# Reading a Minibinder's Interface on a Cupin Domain

## The starting design and its footprint

The starting design is a 72-residue minibinder that lays three strands and two helices against a cupin domain-containing protein from Acidobacteriota. Cupins are built around a small β-barrel, and the binder covers strands of that barrel. Both the structures and the verdicts on binding described here come from computation, not from any experiment at the bench.

Target sequence: MKFTLEEFLAKLPSPADEKWKGGVWDVEALRKKNVSLVFFAPRGTDYQTFHDEDEFYFIIRGWGELTIDDKTFSCETGDAFFVPAKVSHHFENFTDDFATWAIFF

Starting design: SEYENATVFVFTPDGDVEEMTYAEAEAYAKEHPGSKILSAYHLRILLERYLDGEDPDAADEIQDYLDEIKAQ

Folding the sequences together gives this model.
């Protein structure tokens, strides 16, 4: 099954709410018993804090910075990152075309 | 086998993702240079070792796998 960058960019954003005042910039592409695949292309401010799942990011377009807990990493197309469950994280200083696939366990 | 039939994600140079079996992914990658193969099954095994807490190198092993995918 194929999930394209163009198709998933066209699905975003979902409408803003109290938690996500700049809109919802992620969408689930696939959910299996033990793994899910999510498209995430933040715009403006990434308001993430933390979540209960272990997460792996794959940067597929653009560049920016990823802060995990108190450490900030440069990220660019082709990079991958592990974010352990319940660890605070967010992207910042990213390009207008920034996009990622995320895998949750 | 569980490994050969497990979920694999193939990341294409265009930023697309394809879900397939490991056998399909190997054939696909030969014909599509720049594609990168991630085994969700393998990654789960590494993650379970990390969560077990008995292996002090588990986090580094996860990062090594991510680096291997990048280098494909």
């Amino acid at each position: 099954m194929k999930f394209t960058l163009e198709e998933f960019l066209a699905k975003l954003p979902s409408p803003a709410d109290e938690k996500w005042k700049g809109g919802v910039w992620d969408v689930e592409a696939l959910r299996k018993k033990n793994v899910s695949l999510v498209f995430f292309a933040p715009r403006g401010t990434d308001y993430q804090t933390f979540h209960d799942e272990d997460e792996f990011y794959f940067i597929i377009r653009g560049w920016g910075e990823l802060t995990i807990d108190d450490k900030t990493f440069s990220c660019e197309t082709g990079d991958a990152f592990f974010v352990p469950a319940k660890v605070s994280h967010h992207f910042e200083n990213f390009t207008d075309d920034f996009a990622t696939w995320a895998i949750f366990f | 086998s569980e490994y050969e039939n497990a979920t694999v994600f193939v990341f294409t140079p265009d930023g697309d993702v394809e879900e397939m079996t490991y056998a399909e992914a190997e054939a696909y990658a030969k014909e599509h240079p720049g594609s990168k193969i991630l085994s969700a099954y393998h990654l789960r095994i590494l993650l379970e070792r990390y969560l077990d807490g008995e292996d002090p190198d588990a986090a580094d092993e996860i990062q090594d796998y991510l680096d291997e995918i990048k280098a494909q």

The binder's second strand runs along the target's first. Val17 and Glu19 pair through their backbones with the target's Phe3 and Met1, while the Asp16 side chain forms a salt bridge with target Lys2 and hydrogen-bonds to the backbone of target Leu5. Glu19 also forms a salt bridge with target Lys32. Phe9, Phe11 and Leu38 add greasy contacts to target Leu30, Leu37, Phe58, Trp101 and Ile103. Helix 2 brings Leu43, Arg44, Leu47 and Tyr50 to a region that includes target Phe56, Phe82 and Phe105, and helix 3 adds Ile62 and Leu66, with Lys70 paired to target Asp79.

## Strands 2 and 3 against the barrel

The first variant changes glutamate 19 to methionine, and it is predicted to impair binding. The backbone pairing with target Met1 survives, as does contact with Leu30, but the salt bridge to Lys32 is gone. Losing that charge pairing is the likely cost, since methionine cannot replace it. The starting design remains the reference.

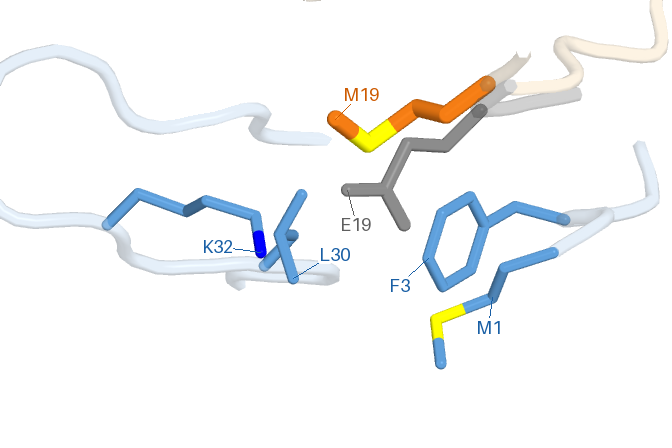
Glutamate 19 to methionine, with the old side chain in gray, the new one in orange and target residues Met1, Phe3, Leu30 and Lys32 in blue. Here and below, any dashes link polar atoms that lie close in one sampled model; some don't hold up in repeat predictions, and the text doesn't count them.

Next, leucine 38 on strand 3 becomes isoleucine. This variant is predicted to improve binding and becomes the best design so far. The contacts do not explain why: leucine touches target Phe58 and Ile103, whereas isoleucine keeps only Phe58. Nearby, Phe11 gains contact with target Ile60 and Ile69 with Phe58.

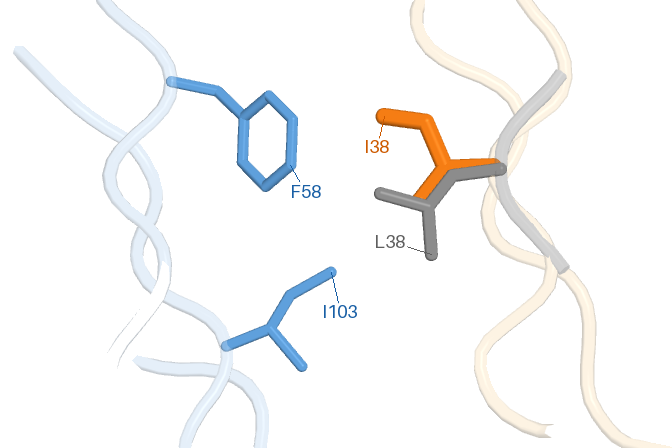
Leucine 38 to isoleucine, shown with target residues Phe58 and Ile103.

A triple variant follows: valine 17 to methionine, isoleucine 38 back to leucine, and tyrosine 50 to aspartate. It is predicted to impair binding and is set aside. Met17 keeps its backbone pairing with target Phe3 and its contacts with Leu37 and Trp101, and Leu38 still meets Phe58. The visible loss is at position 50, where tyrosine had rested on target Phe82 and Pro84 and aspartate holds nothing steadily. A small charged group probably suits that greasy spot poorly, though the three changes cannot be separated.

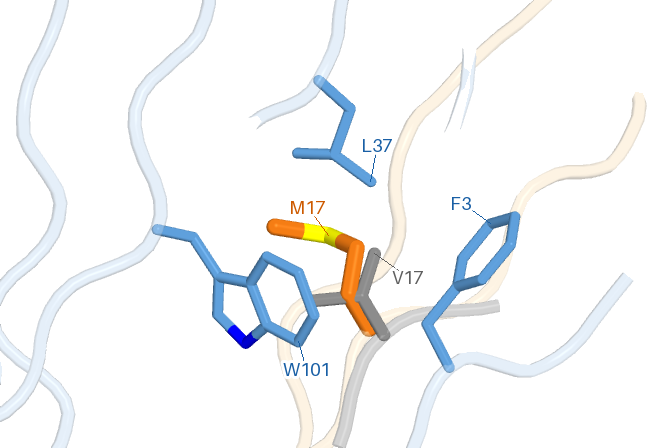
Valine 17 to methionine, shown with target residues Phe3, Leu37 and Trp101.

## The charged edge and the aromatic patch

Another triple variant changes aspartate 16 to glutamate, isoleucine 38 to methionine and arginine 44 to leucine. It is predicted to impair binding severely, and the best design so far stands. The model gives no trustworthy placement for it, so there are no new contacts to compare. Asp16 had held target Lys2 and the backbone of Leu5, and Arg44 had lain against target Phe105. Glutamate keeps the negative charge but is longer, which may disturb that compact arrangement; the blame remains shared.

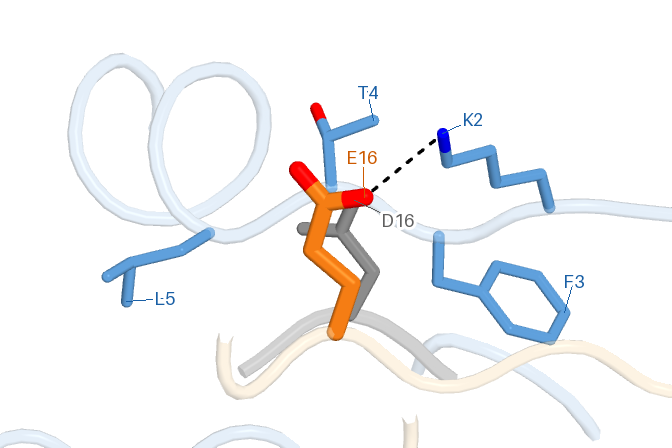
Aspartate 16 to glutamate, shown with target residues Lys2, Phe3, Thr4 and Leu5.

Phenylalanine 9 to arginine is then paired with arginine 44 to glutamine. Binding is again predicted to be badly impaired, and neither change is kept. Phe9 sits among target Leu30, Leu37 and Ile103, an oily setting where a positive charge is likely to be unwelcome. The complex loses its confident arrangement, and the contribution of glutamine 44 cannot be told apart.

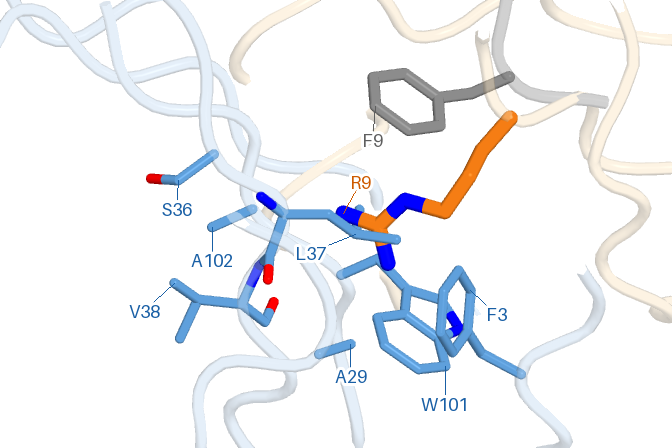
Phenylalanine 9 to arginine, with the variant laid onto the earlier design's pose beside target residues including Leu37, Trp101 and Ala102.

The next variant combines valine 17 to proline, serine 39 to aspartate and leucine 66 to proline. It is predicted to impair binding drastically, so the reference is unchanged. Val17 lies in a strand paired with target Phe3, and Leu66 lies in helix 3, touching target Phe56, Phe58, Ala80, Phe81 and Phe82. Proline tends to disrupt both strands and helices, which probably explains much of the collapse. Ser39 had no steady target contact to lose.

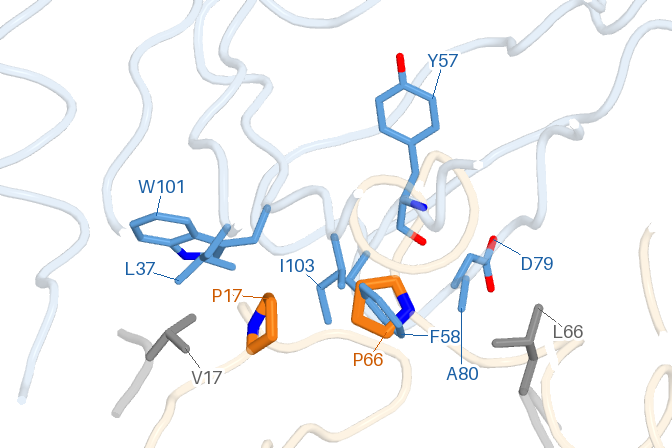
Leucine 66 to proline and valine 17 to proline, with the variant laid onto the earlier design's pose beside target residues including Leu37, Phe58, Ala80 and Trp101.

Arginine 44 to threonine and leucine 66 to valine come next, as a pair. The variant is predicted to impair binding heavily and is dropped. Threonine is shorter than arginine and uncharged, and valine is smaller than leucine, so both may leave less to hold the target's aromatic residues. With no dependable pose, there is no telling which matters more.

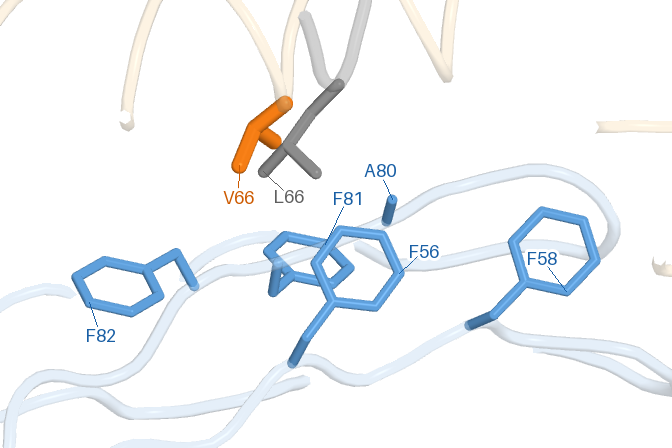
Leucine 66 to valine, shown with target residues Phe56, Phe58, Ala80, Phe81 and Phe82.

## Strand 3 and the helix 2 contacts

Here a single change, isoleucine 38 to glutamine, is tested alone. It is predicted to impair binding severely, and isoleucine stays. Position 38 faces target Phe58, and a polar amide is probably a poor partner for that ring. Because nothing else changes, this loss belongs to position 38, even though the model cannot place the complex with confidence.

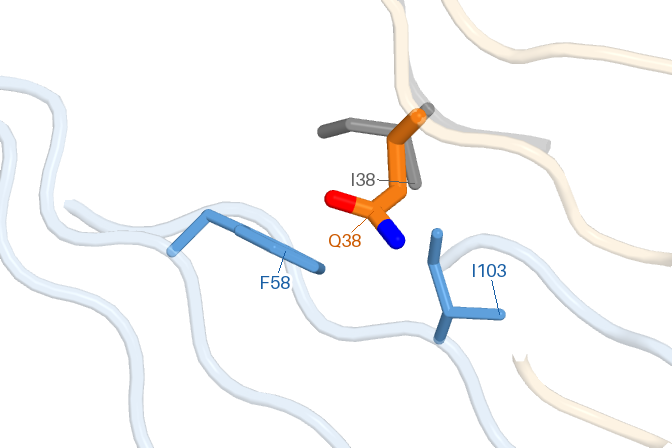
Isoleucine 38 to glutamine, shown with target residues Phe58 and Ile103.

Leucine 43 to alanine, also made alone, is predicted to impair binding, though less drastically. Alanine still touches target Phe56 and Phe105, just as leucine does, but its much smaller side chain probably fills the space less well. New contacts elsewhere, including Ile38 with target Ile103, do not make up for it. Leucine 43 is retained.

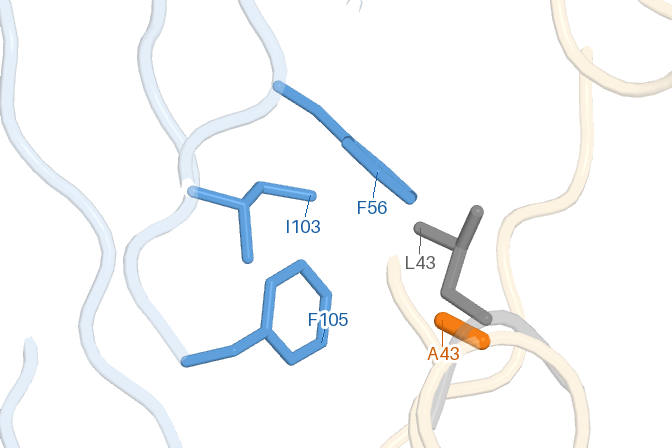
Leucine 43 to alanine, shown with target residues Phe56, Ile103 and Phe105.

In the following variant, arginine 44 becomes phenylalanine and leucine 66 becomes methionine. Binding is predicted to suffer greatly, and the best design so far is not replaced. Methionine is still greasy and phenylalanine could in principle meet the target's Phe105, so hydrophobic character alone is evidently not enough. No reliable pose emerges to show which change does the harm.

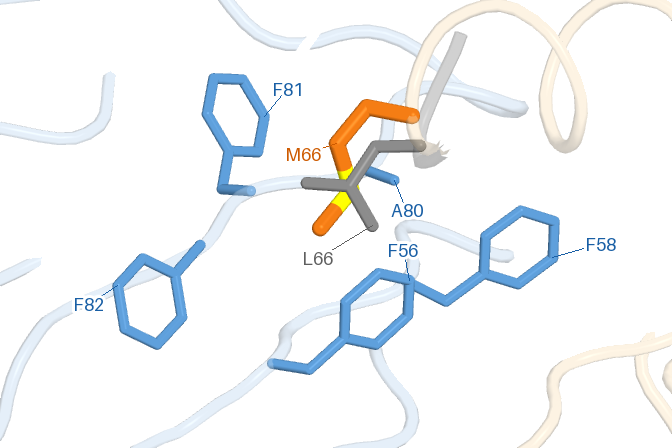
Leucine 66 to methionine, shown with target residues Phe56, Phe58, Ala80, Phe81 and Phe82.

## Helix ends and the strand 1 anchor

Isoleucine 69 to phenylalanine, near the end of helix 3, is predicted to leave binding about the same and is not carried forward. The larger ring keeps contact with target Phe58 and adds Gly78, which Lys70 now touches too. These extra contacts bring no clear predicted benefit.

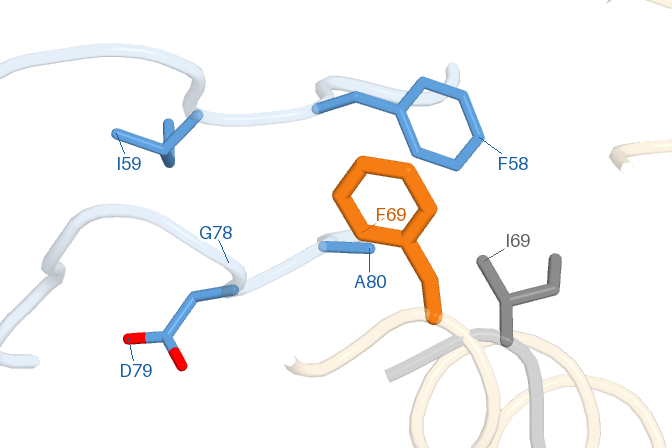
Isoleucine 69 to phenylalanine, shown with target residues Phe58, Ile59, Gly78, Asp79 and Ala80.

Leucine 51 to methionine, on helix 2, likewise makes next to no predicted difference, and leucine stays. Either side chain only grazes target Asp54, so there is little at this position to win or lose.

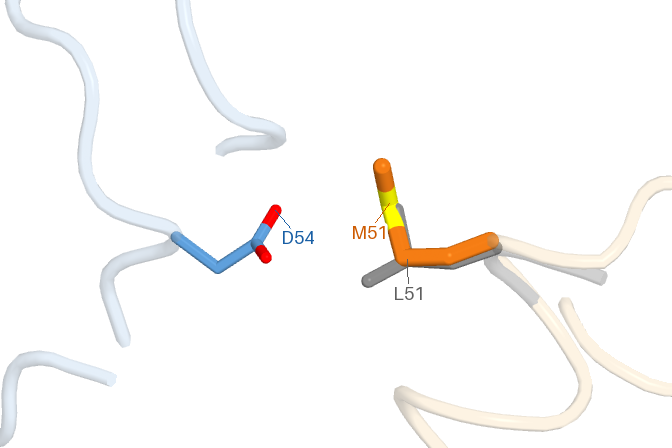
Leucine 51 to methionine, shown with target residue Asp54.

Phenylalanine 9 to isoleucine is now combined with tyrosine 50 to leucine. The variant is predicted to impair binding severely and is rejected. The binder settles in a different pose: Ile9 moves to target Phe56 and Phe82, and Leu50 to target Leu30. Both replacements are greasy but lack an aromatic ring, which may be what the original arrangement needs; the pair cannot be divided.

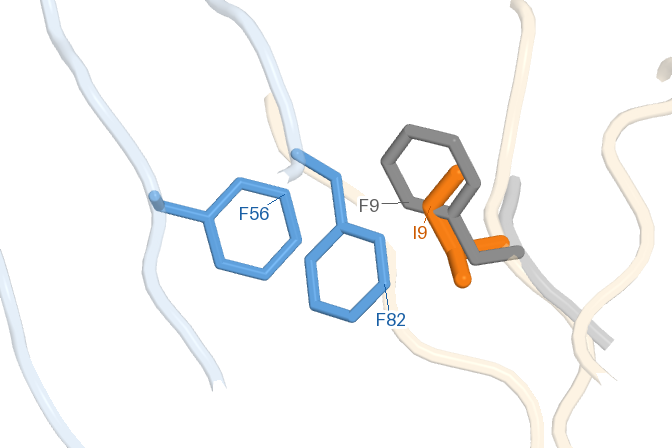
Phenylalanine 9 to isoleucine, with the old binder laid onto the new pose beside target residues Phe56 and Phe82.

## The strand core and its helix 3 neighbor

The next variant changes valine 17 to isoleucine, aspartate 67 to glutamate and isoleucine 69 to phenylalanine. It is predicted to improve binding, and all three changes enter the best design so far. Ile17 preserves the backbone pairing with target Phe3 and the contacts with Leu37 and Trp101, while its slightly larger side chain also reaches Phe3. That added greasy contact may help. Residue 67 has no steady target contact before or after, and phenylalanine 69 was neutral alone in the earlier background, but the gain still belongs to the set.

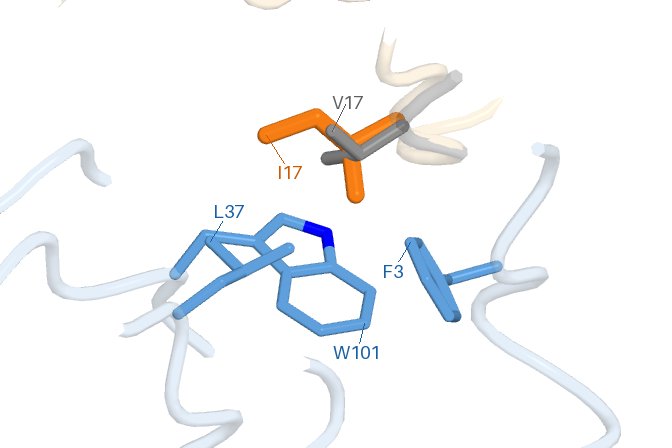
Valine 17 to isoleucine, shown with target residues Phe3, Leu37 and Trp101.

Leucine 43 to lysine and glutamine 63 to leucine form the next variant, which is predicted to impair binding severely. Neither is kept. Leu43 rests on target Phe56 and Phe105, where lysine's charge is likely to be costly. Gln63 had only grazed target Phe82, yet its share of the loss is not isolated.

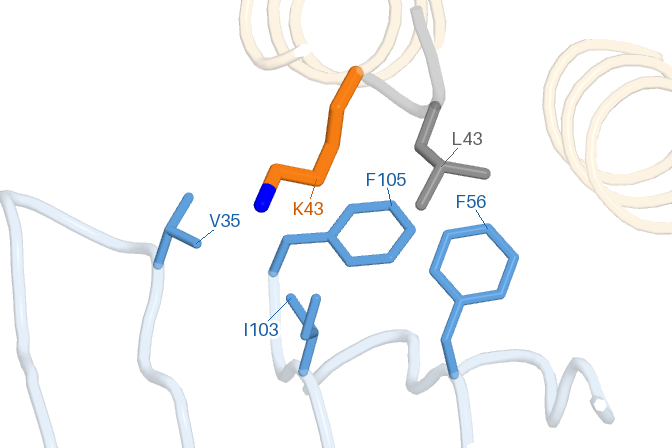
Leucine 43 to lysine, shown with target residues Val35, Phe56, Ile103 and Phe105.

A further triple changes isoleucine 17 to phenylalanine, glutamate 18 to lysine and leucine 43 to alanine. It too is predicted to impair binding severely, and the reference holds. Glu18 lies against target Lys2, so lysine there would set two positive charges near each other, a probable penalty. Alanine 43 was already harmful alone, and phenylalanine 17 may be too bulky; their shares are unknown.

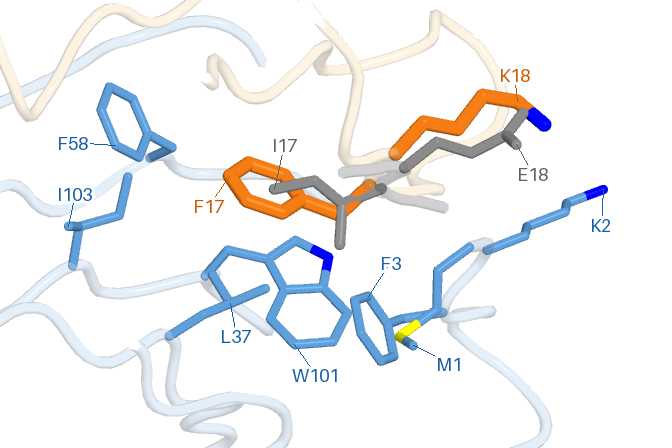
Isoleucine 17 to phenylalanine and glutamate 18 to lysine, shown with target residues including Lys2, Phe3, Leu37 and Trp101.

Phenylalanine 11 to isoleucine is then paired with isoleucine 38 to methionine. This variant is predicted to improve binding, and both changes are adopted. Ile11 keeps target Phe58 but gives up Ile60 and Trp101, while Met38 touches both Phe58 and Ile103. Elsewhere, the Lys36 side chain gains a hydrogen bond to the backbone of target Gly78 and Phe69 reaches Ala80, while Thr7 loses its hydrogen bond to Lys32. Methionine's longer side chain may help span the two target residues, but the gain belongs to the pair.

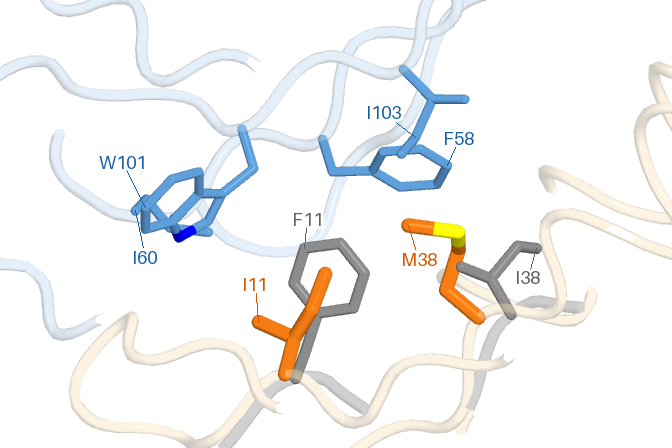
Phenylalanine 11 to isoleucine and isoleucine 38 to methionine, shown with target residues Phe58, Ile60, Trp101 and Ile103.

## The final complex

That last variant is the overall best. It differs from the starting design by isoleucine 11, isoleucine 17, methionine 38, glutamate 67 and phenylalanine 69, and it is predicted to bind far better, with a confidently modelled interface.

Final design: SEYENATVFVITPDGDIEEMTYAEAEAYAKEHPGSKIMSAYHLRILLERYLDGEDPDAADEIQDYLEEFKAQ

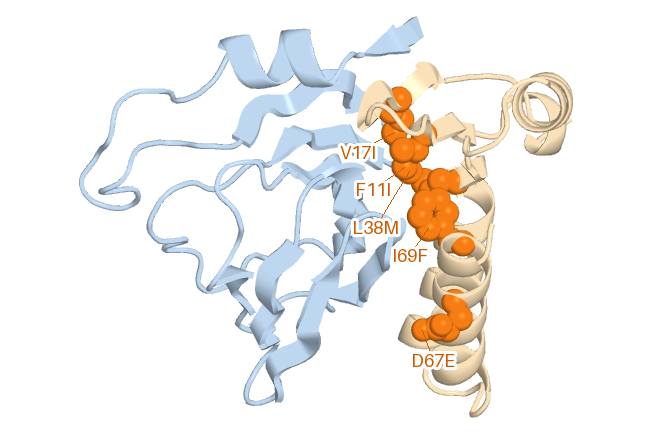
The whole final complex, with the target in pale blue, the binder in pale orange and the side chains that differ from the start as orange spheres.

## What this target wants from a binder

The predictions favor a greasy center framed by matched charges. At position 38, which faces target Phe58, they favor a hydrophobic side chain: isoleucine improves on leucine, glutamine is strongly disfavored, and methionine does well beside isoleucine 11 after failing in an earlier trio. At position 17, isoleucine sits in an improved set, while methionine, proline and phenylalanine appear only in losing ones.

On helix 2, leucine 43 is favored over alanine, and lysine fares badly in company. Phenylalanine 9, tyrosine 50, arginine 44 and leucine 66 are best left alone, since every variant altering them loses, though always alongside other changes. Around the edge, glutamate 19 is worth keeping opposite target Lys32. Aspartate 16 and glutamate 18, both near target Lys2, look worth keeping too, on less certain evidence. Positions 51 and 69 tolerate the single changes tried.

What the predictions advise against, then, is placing polar or charged groups on the target's aromatic and aliphatic surface, shrinking leucine 43, or giving up the negative charge that meets Lys32.